The starting design is a 125-residue nanobody (VHH) directed at a bacterial ferritin-like domain-containing protein. How it sits on that target is unclear, because the modelling does not settle on a reliable pose. All structures here, and the direction of every binding change, come from computation and are unconfirmed by measurement.

Target sequence: MTLDHPQLVKSLRLAYSAEKAAAFAYIGHAGSVKSQEEKAAIKQIEDDEWGHRETVLTILEQYDIPISRYYEVKYHVIGKIISISCYVIGWFMPYYFAGRLESGNVCEYFVMMHYFNDLGITEHDAALYEMGMKEKEHEIYFQKSLETNRLLPLFEKIFGWGKESSYNDIDLENRYSLEASKAYCRKEKR

Starting nanobody: QVQLVESGGGLVQTGGSLRLSCAASGRLDDNYIMGWFRQAPGKEREFVSSILLSSGVTFYANSVKGRFTISRDNAKNTVYLQMNSLKAEDTAVYYCAAMPISSASTNDAEAYKYWGQGTQVTVSS

Folding the sequences together gives this model.
């Protein structure tokens, strides 16, 4: 069975490779922090990303969508570079940019659910919703870790995390939050 | 080990209502989704409804939207299926089931790890 939705197909193929980059980044991040509590938390986030990658693969296989070798190579390299950089750039920068990346990723899974629903396909709703919510939980972890750090106001001025998005804005009880979340989702400036 | 036990099935007239219950003998953690399948004679088992144990978010098959409501208790041990405006085509054995939330598809019966024995629902005209 094929999906007649080019944006959805691209999003799935991209997500498969991007989850690998995220997992590699978190390997380096966990290795670079000193606290065992932080290492364990970041390791759990890495494991979540590998799980997301497997779930996306299952969906790709169901619809006979080939993985992108270009994305796989690109994000493999990006992930390894970020992983190594965690050991050089200090404690703050990996935390800040992980949180910023996570805030951007929440919407990707919610938008995929919307694309599937446009095709009348709802069987993936639970998995996609959970993956999006897990990305939000990751973002909140990084937000809380940084909320009193003196570097945060400066980095927010330069890079902008969109930290005004709150956990309460996502309605965990109702699929109507998909439409609201899509309208609210951060528009990244290129 | 988790065992699922359904109850509440029976005979009801068209347009009537029934409430099914599914009690878990062990505790499922927040990484599971619980739901209902049904199997009519001569048909394949079909997805009816499911609920995330973590958040309480619900999902429905198109054939039952607006008529059936799935819910859970606060202890997350019991799941309910309120079936209203019943039709003859709703006649089936209803099964409670649970699967890991990491599974990609709620419609894939093979993803469901735990199953109940089933309860008969018969809708007569």
């Amino acid at each position: 069975m094929t999906l007649d939705h080019p944006q959805l197909v691209k999003s799935l193929r991209l997500a498969y490779s991007a989850e690998k980059a995220a997992a590699f980044a978190y390997i380096g991040h966990a290795g670079s922090v000193k606290s065992q509590e932080e290492k364990a938390a970041i390791k759990q986030i890495e494991d979540d990303e590998w799980g997301h990658r497997e779930t996306v693969l299952t969906i790709l296989e169901q619809y006979d969508i080939p993985i992108s070798r270009y994305y796989e190579v690109k994000y493999h390299v990006i992930g390894k570079i970020i992983s190594i950089s965690c050991y050089v750039i200090g404690w703050f920068m990996p935390y800040y940019f992980a949180g910023r990346l996570e805030s951007g990723n929440v919407c990707e899974y919610f938008v995929m659910m919307h694309y599937f629903n446009d095709l009348g396909i709802t069987e993936h709703d639970a998995a996609l919703y959970e993956m999006g919510m897990k990305e939000k939980e990751h973002e909140i972890y990084f937000q809380k870790s940084l909320e009193t750090n003196r570097l945060l106001p400066l980095f927010e001025k330069i890079f902008g995390w969109g930290k005004e998005s709150s956990y309460n804005d996502i309605d965990l009880e109702n699929r109507y939050s998909l439409e609201a979340s899509k309208a609210y989702c951060r528009k990244e400036k290129r | 080990q988790v065992q699922l036990v359904e109850s509440g099935g029976g005979l009801v007239q068209t347009g009537g209502s029934l409430r099914l219950s599914c009690a878990a003998s062990g505790r499922l953690d927040d990484n599971y989704i619980m739901g209902w399948f049904r199997q009519a004679p001569g048909k394949e088992r079909e997805f009816v409804s499911s609920i995330l144990l973590s958040s309480g978010v619900t999902f429905y098959a198109n054939s039952v939207k607006g008529r059936f409501t799935i819910s859970r208790d606060n202890a997350k041990n019991t799941v309910y299926l309120q079936m209203n405006s019943l039709k003859a085509e709703d006649t089936a054995v209803y099964y409670c089931a649970a699967m890991p939330i990491s599974s990609a598809s709620t419609n894939d019966a093979e993803a469901y790890k735990y199953w109940g024995q089933g309860t008969q629902v018969t809708v007569s005209s």

Residues are numbered sequentially along each chain, with no antibody numbering scheme. Each trial is compared with the baseline, the best design so far.

Trial 1 swaps serine 102 to proline and serine 105 to methionine, both in the binder's CDR3, where no contacts can yet be assigned. Binding-wise, the variant is predicted to be impaired. Its pose is also uncertain. Both swaps remove a hydroxyl and proline restricts the backbone, but neither can be singled out.

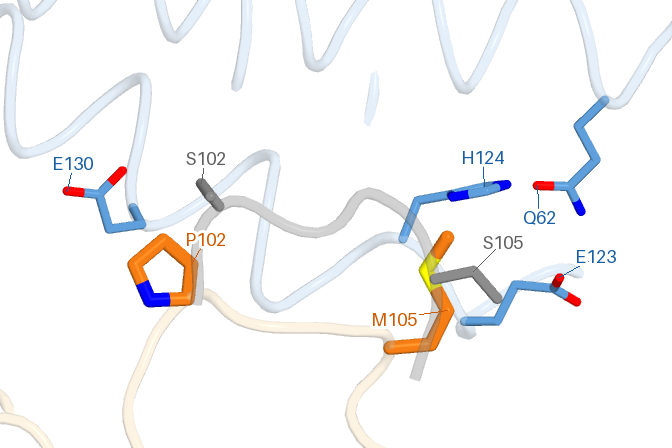
Serine 102 to proline and serine 105 to methionine near the target's Gln62, Glu123, His124 and Glu130, with old side chains gray, new ones orange and target residues blue. Here and below, any dashes link polar atoms that lie close in one sampled model; the description keeps to bonds found in a majority of the models.

Trial 2 swaps threonine 58 to histidine in CDR2 and serine 105 to asparagine in CDR3. Neither old residue has a known partner. Checked in silico, the pair looks like a downgrade. The binder still has no dependable placement, so contacts offer no explanation.

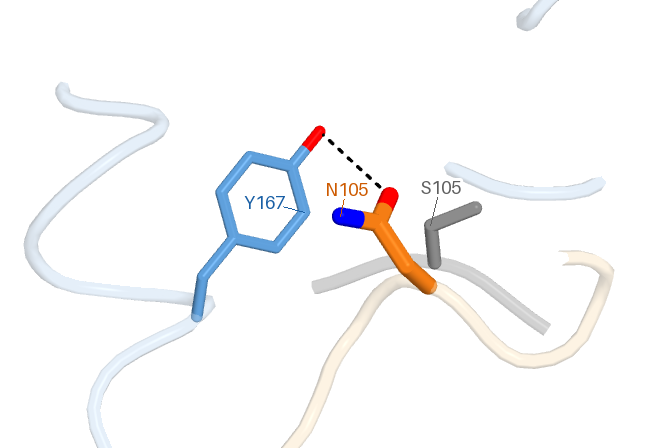
Serine 105 to asparagine near the target's Tyr167, with the old binder laid onto the new pose.

Trial 3 swaps asparagine 107 to serine, at another CDR3 position without defined contacts. When introduced into this binder, the shorter side chain is predicted to impair binding. The pose stays unresolved, leaving the cause open.

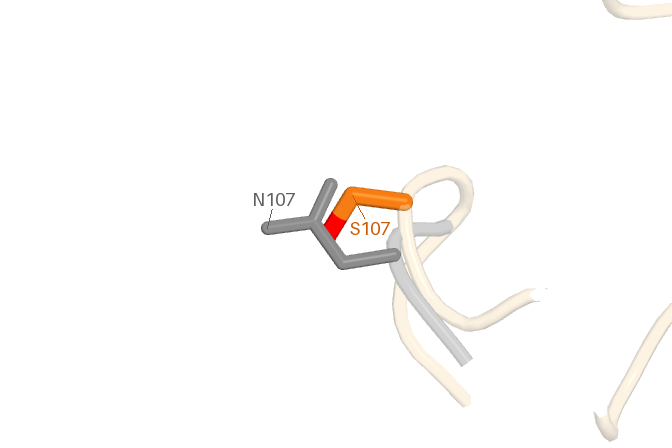
Asparagine 107 to serine, with the old binder laid onto the new pose and no target residue close enough to draw.

Trial 4 swaps serine 102 to glutamate, putting a negative charge where the serine has no established partner. Predicted binding is impaired. With no trustworthy pose, the effects of size and charge cannot be told apart.

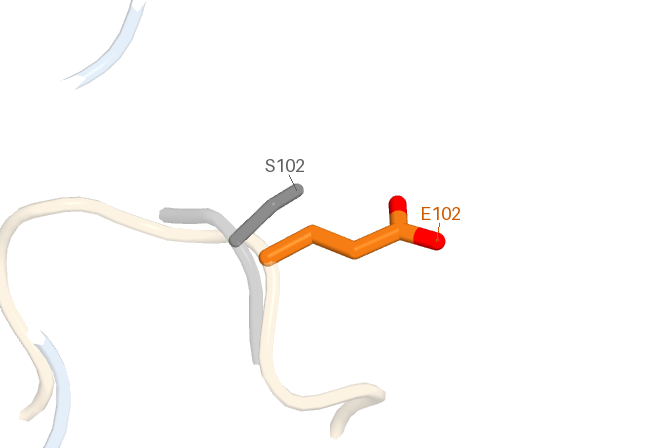
Serine 102 to glutamate, with no target residue close enough to draw.

Trial 5 swaps glycine 56 to aspartate in CDR2, where the glycine's surroundings are undefined. Checked computationally, it looks like an upgrade, and it becomes the baseline. The binder now has a pose from which contacts can be read, yet Asp56 makes no consistent contact with the target. The benefit may be indirect, perhaps because replacing a flexible glycine steadies the loop.

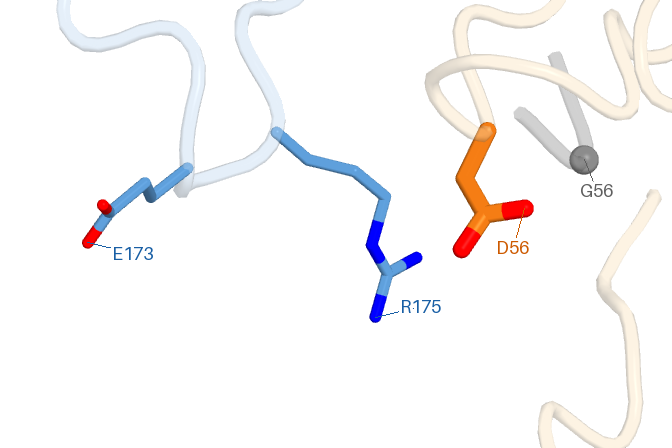
Glycine 56 to aspartate, with the target's Glu173 and Arg175.

Trial 6 swaps isoleucine 101 to leucine and serine 103 to threonine in CDR3. Ile101 rests against the target's Glu130, and Ser103 just grazes its Ala127. Together, the swaps are predicted to impair binding severely, and the pose becomes uncertain again. Both are chemically mild, which suggests that this stretch is sensitive to shape, though either could be responsible.

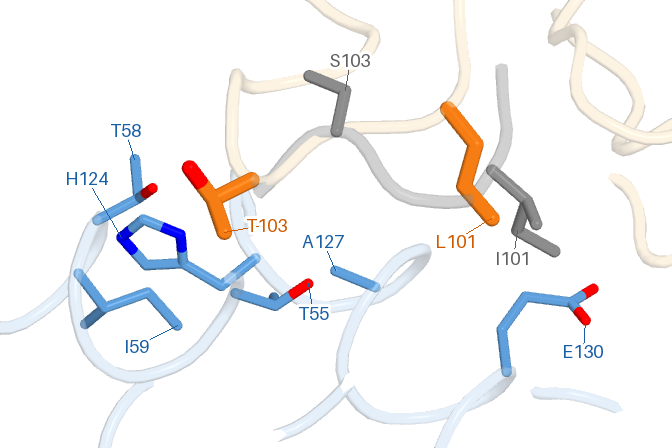
Isoleucine 101 to leucine and serine 103 to threonine, with target residues including Thr55, Ala127 and Glu130.

Trial 7 swaps valine 57 to lysine in CDR2 and serine 105 to asparagine in CDR3. Val57 lies against the target's Tyr129 and Leu178, while Ser105 touches and hydrogen-bonds to its Glu123. Binding-wise, the variant is predicted to be greatly improved, and both swaps enter the baseline.

Lys57 keeps Tyr129 and trades Leu178 for Tyr176, and Asn105 holds Glu123 as serine did. The binder's Phe59 gains contact with Tyr129 and its Thr106 with Ala126, while hydrogen bonds from its Ser102 backbone to the target's Thr55 and from Thr106 to the Glu123 backbone disappear. Lysine's long aliphatic stem plausibly suits the tyrosine rings, but this trial cannot divide the credit.

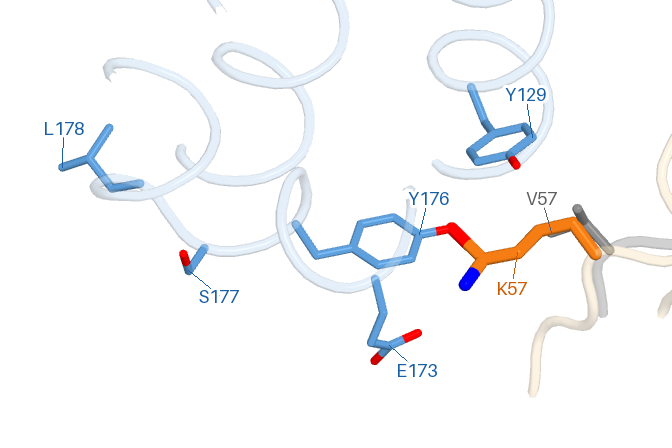
Valine 57 to lysine, with target residues including Tyr129, Tyr176 and Leu178.

Trial 8 swaps isoleucine 101 to proline, replacing the side chain that leans on the target's Glu130. Checked in silico, it looks like a major downgrade, with no reliable pose. Proline has less reach and constrains the backbone, and either could unseat CDR3.

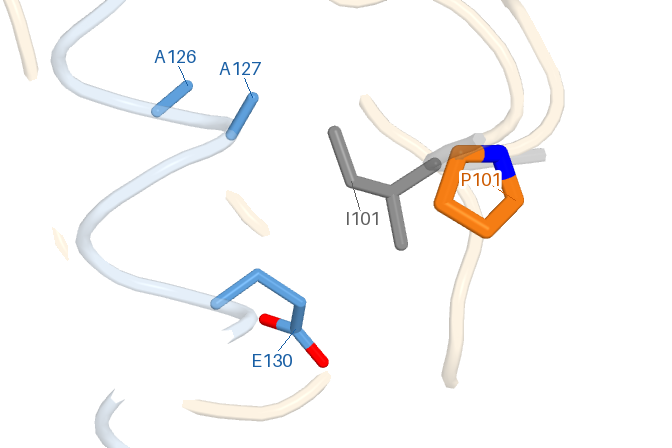
Isoleucine 101 to proline, with the target's Ala126, Ala127 and Glu130.

Trial 9 swaps asparagine 105 to lysine. Asn105 sits against the target's Glu123 and hydrogen-bonds to it. In this binder, the swap is predicted to impair binding. Lys105 forms no salt bridge with the glutamate and lies against the target's Gln62 instead. The binder's Ile101 picks up Ala126 and Ala127, and Thr106 regains its bond to the Glu123 backbone, but these apparently do not compensate. A shorter polar side chain seems better matched to Glu123.

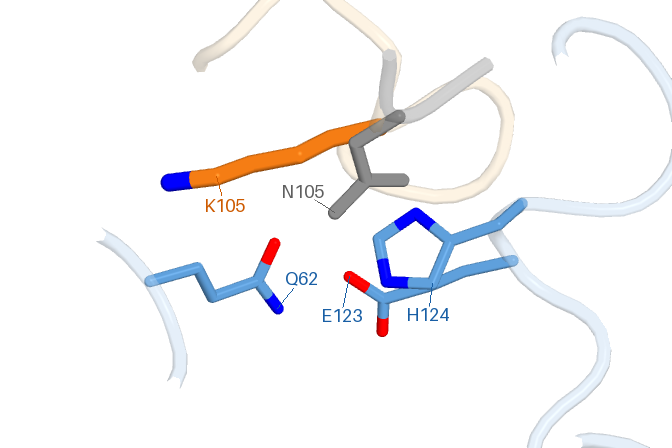
Asparagine 105 to lysine, with the target's Gln62, Glu123 and His124.

Trial 10 swaps serine 102 to asparagine and alanine 104 to arginine in CDR3. Ser102 only brushes the target's Thr55. Ala104 nestles against the target's Thr58 and Ile59, and its backbone hydrogen-bonds to His124. Predicted binding is badly impaired, and the binder loses its defined placement. Arginine may be too large for the space alanine fills, although the other swap could contribute.

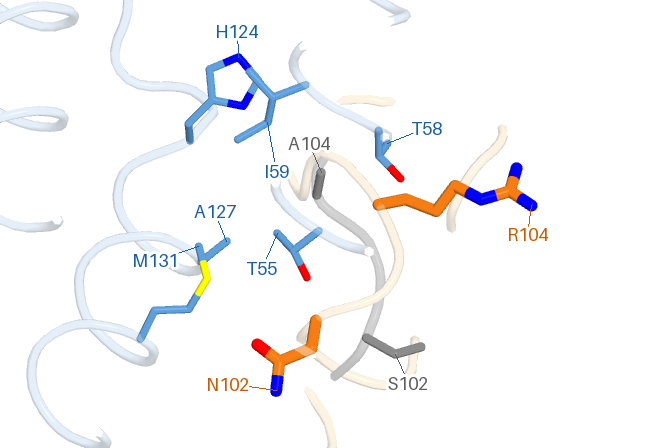
Serine 102 to asparagine and alanine 104 to arginine, with target residues including Thr55, Thr58, Ile59 and His124.

Trial 11 swaps phenylalanine 59 to tryptophan in CDR2. Phe59 covers the target's Asp125, Ala126 and Tyr129. Checked computationally, it looks like a steep downgrade, and the pose is no longer dependable. Aromatic character alone is apparently insufficient, and the larger ring system may not fit against this helix.

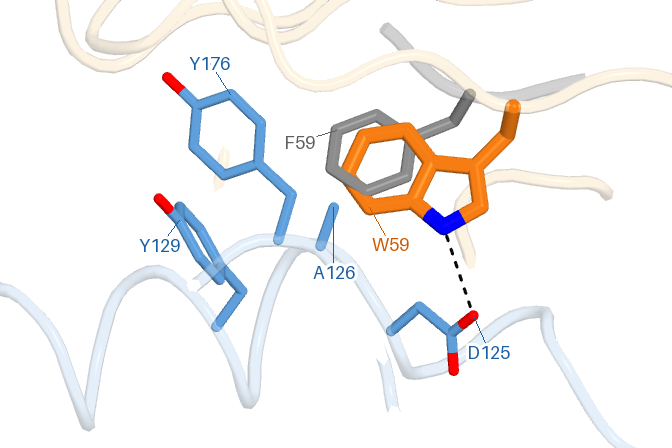
Phenylalanine 59 to tryptophan, with the target's Asp125, Ala126, Tyr129 and Tyr176.

Trial 12 swaps lysine 57 to serine, shortening the side chain that touches the target's Tyr129 and Tyr176. When introduced, it is predicted to impair binding. Ser57 still touches Tyr129 and adds a hydrogen bond to it, but no longer reaches Tyr176. Lysine's length, or possibly its charge, seems worth more than the new bond.

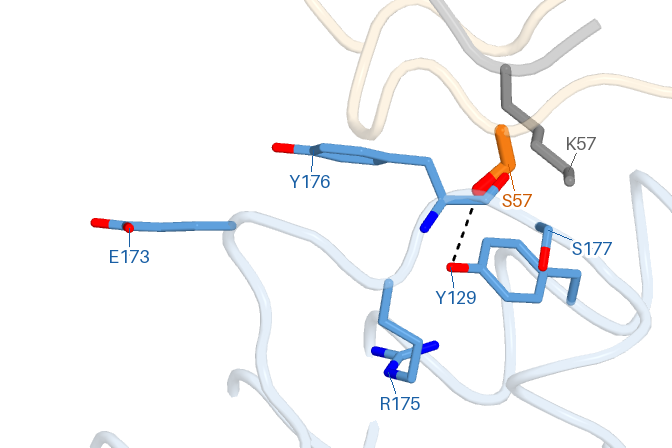
Lysine 57 to serine, with target residues including Tyr129 and Tyr176.

Trial 13 swaps phenylalanine 59 to arginine, replacing the ring that rests on the target's Asp125, Ala126 and Tyr129. Binding-wise, the variant is predicted to be much impaired, and it has no settled pose. The nearby aspartate does not rescue a positive charge. Taken with the tryptophan result, this suggests a need for a nonpolar ring of phenylalanine's size.

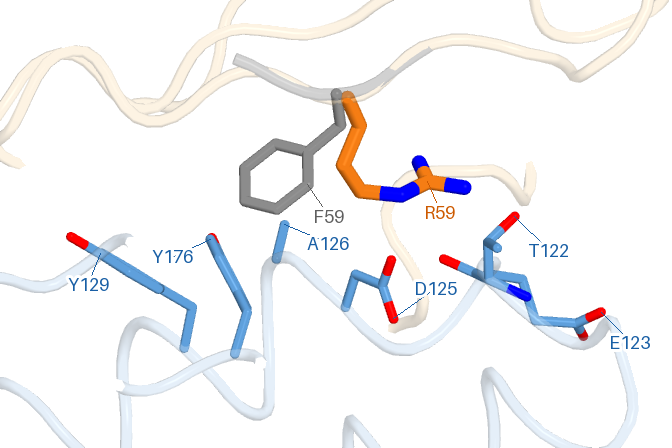
Phenylalanine 59 to arginine, laid onto the earlier design's pose, with target residues including Asp125, Ala126 and Tyr129.

Trial 14 swaps lysine 57 to tryptophan, at the position touching the target's Tyr129 and Tyr176. Checked in silico, it looks like a large downgrade, and the placement becomes uncertain. A broad, rigid ring probably cannot follow the path of a slender, flexible lysine.

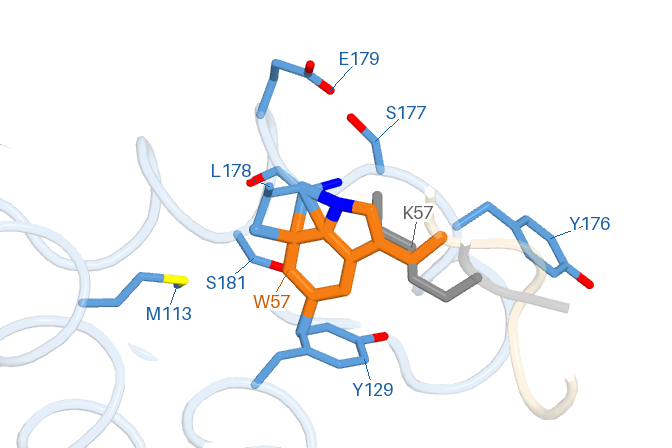
Lysine 57 to tryptophan, with target residues including Tyr129, Tyr176 and Leu178.

Trial 15 swaps serine 54 to glycine in CDR2, where the serine hydrogen-bonds to the target's Glu130. The swap has essentially no predicted effect on binding, and the baseline stays. Gly54 makes no lasting contact, while the binder's Asn31 gains a hydrogen bond to the target's Lys134. Either the serine's bond contributes little or the new one offsets its loss.

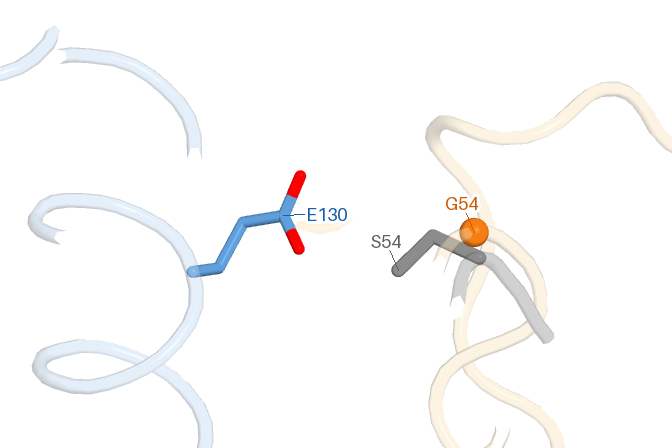
Serine 54 to glycine, with the target's Glu130.

Trial 16 swaps lysine 57 to alanine and asparagine 105 to serine. Lys57 touches the target's Tyr129 and Tyr176, and Asn105 bonds to its Glu123. Predicted binding is sharply impaired. Ala57 keeps only Tyr129, whereas Ser105 preserves both the contact and the hydrogen bond with Glu123. This points toward the loss of lysine, in line with trial 12, but does not rule out a cost at position 105.

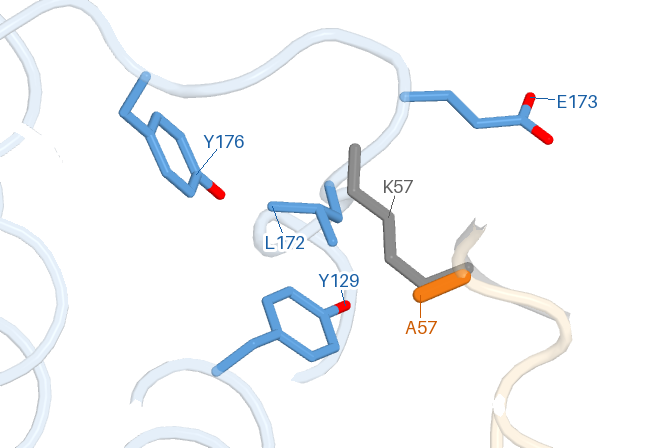
Lysine 57 to alanine, with target residues including Tyr129 and Tyr176.

Trial 17 swaps alanine 104 to tyrosine. Ala104 fits against the target's Thr58 and Ile59, with its backbone bonded to His124. Checked computationally, it looks like a severe downgrade, leaving no reliable pose. This swap is made alone, so it strengthens the inference that the site has little room beyond a methyl group.

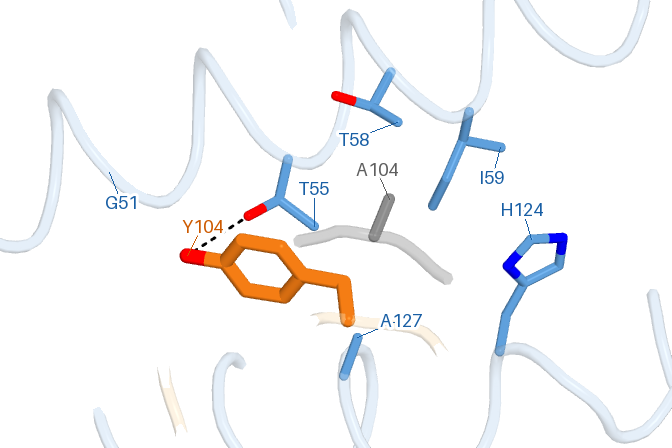
Alanine 104 to tyrosine, with target residues including Thr58, Ile59 and His124.

Trial 18 swaps asparagine 107 to tyrosine in CDR3. Asn107 lies against the target's Glu123. When introduced into this binder, the swap is predicted to improve binding, and it joins the baseline.

Tyr107 keeps Glu123 and also touches and hydrogen-bonds to the target's Thr122. The binder's Leu52 gains contact with Glu130, Ile101 with Ala127 and Ser102 with the target's Glu54, while Thr106 lets go of Ala126. This target loop seems to reward a large side chain with a polar tip, which would also fit the poorer result with serine in trial 3.

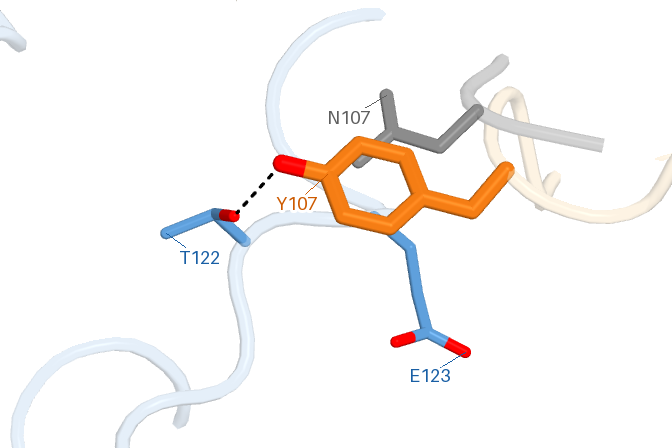
Asparagine 107 to tyrosine, with the target's Thr122 and Glu123.

The best design overall comes from trial 18 and carries glycine 56 to aspartate, valine 57 to lysine, serine 105 to asparagine and asparagine 107 to tyrosine. Its predicted binding is far better than the start's, and its interface is modelled with confidence.

Final nanobody: QVQLVESGGGLVQTGGSLRLSCAASGRLDDNYIMGWFRQAPGKEREFVSSILLSSDKTFYANSVKGRFTISRDNAKNTVYLQMNSLKAEDTAVYYCAAMPISSANTYDAEAYKYWGQGTQVTVSS

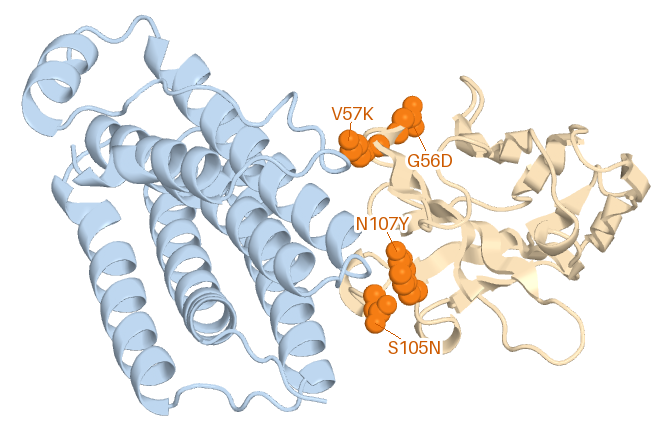
The whole final complex, with the target pale blue, the binder pale orange and the side chains that differ from the start as orange spheres.

The predictions favor a binder that covers the target's helical stretch from His124 to Glu130, the Thr122–Glu123 loop before it, and the helix running from Glu54 to Gln62.

In CDR2, they favor a nonpolar surface from Leu52 and Phe59 over the target's Ala126 and Tyr129, with phenylalanine preferred to tryptophan or arginine. Position 57 does best with long, flexible lysine against Tyr129, although its contact with Tyr176 is absent from the final model. Aspartate at 56 helps without a steady contact, and the bond from the binder's Ser54 to Glu130 appears dispensable.

In CDR3, they favor isoleucine at 101 against the target's Ala127 and Glu130, and a small alanine at 104 against its Thr58 and Ile59. Backbone hydrogen bonds tie the binder's Ser102, Ala104 and Thr106 to the target's Thr58, His124 and Glu123, respectively. Position 105 suits a compact polar residue, with asparagine bonding to both Gln62 and Glu123 in the final model, and 107 suits a tyrosine that reaches Thr122.

The changes to avoid, on these predictions, are proline at 101, bulk at 104, a very short or very broad side chain at 57, and a positive charge placed at 59 or 105 just because an acidic target residue is nearby.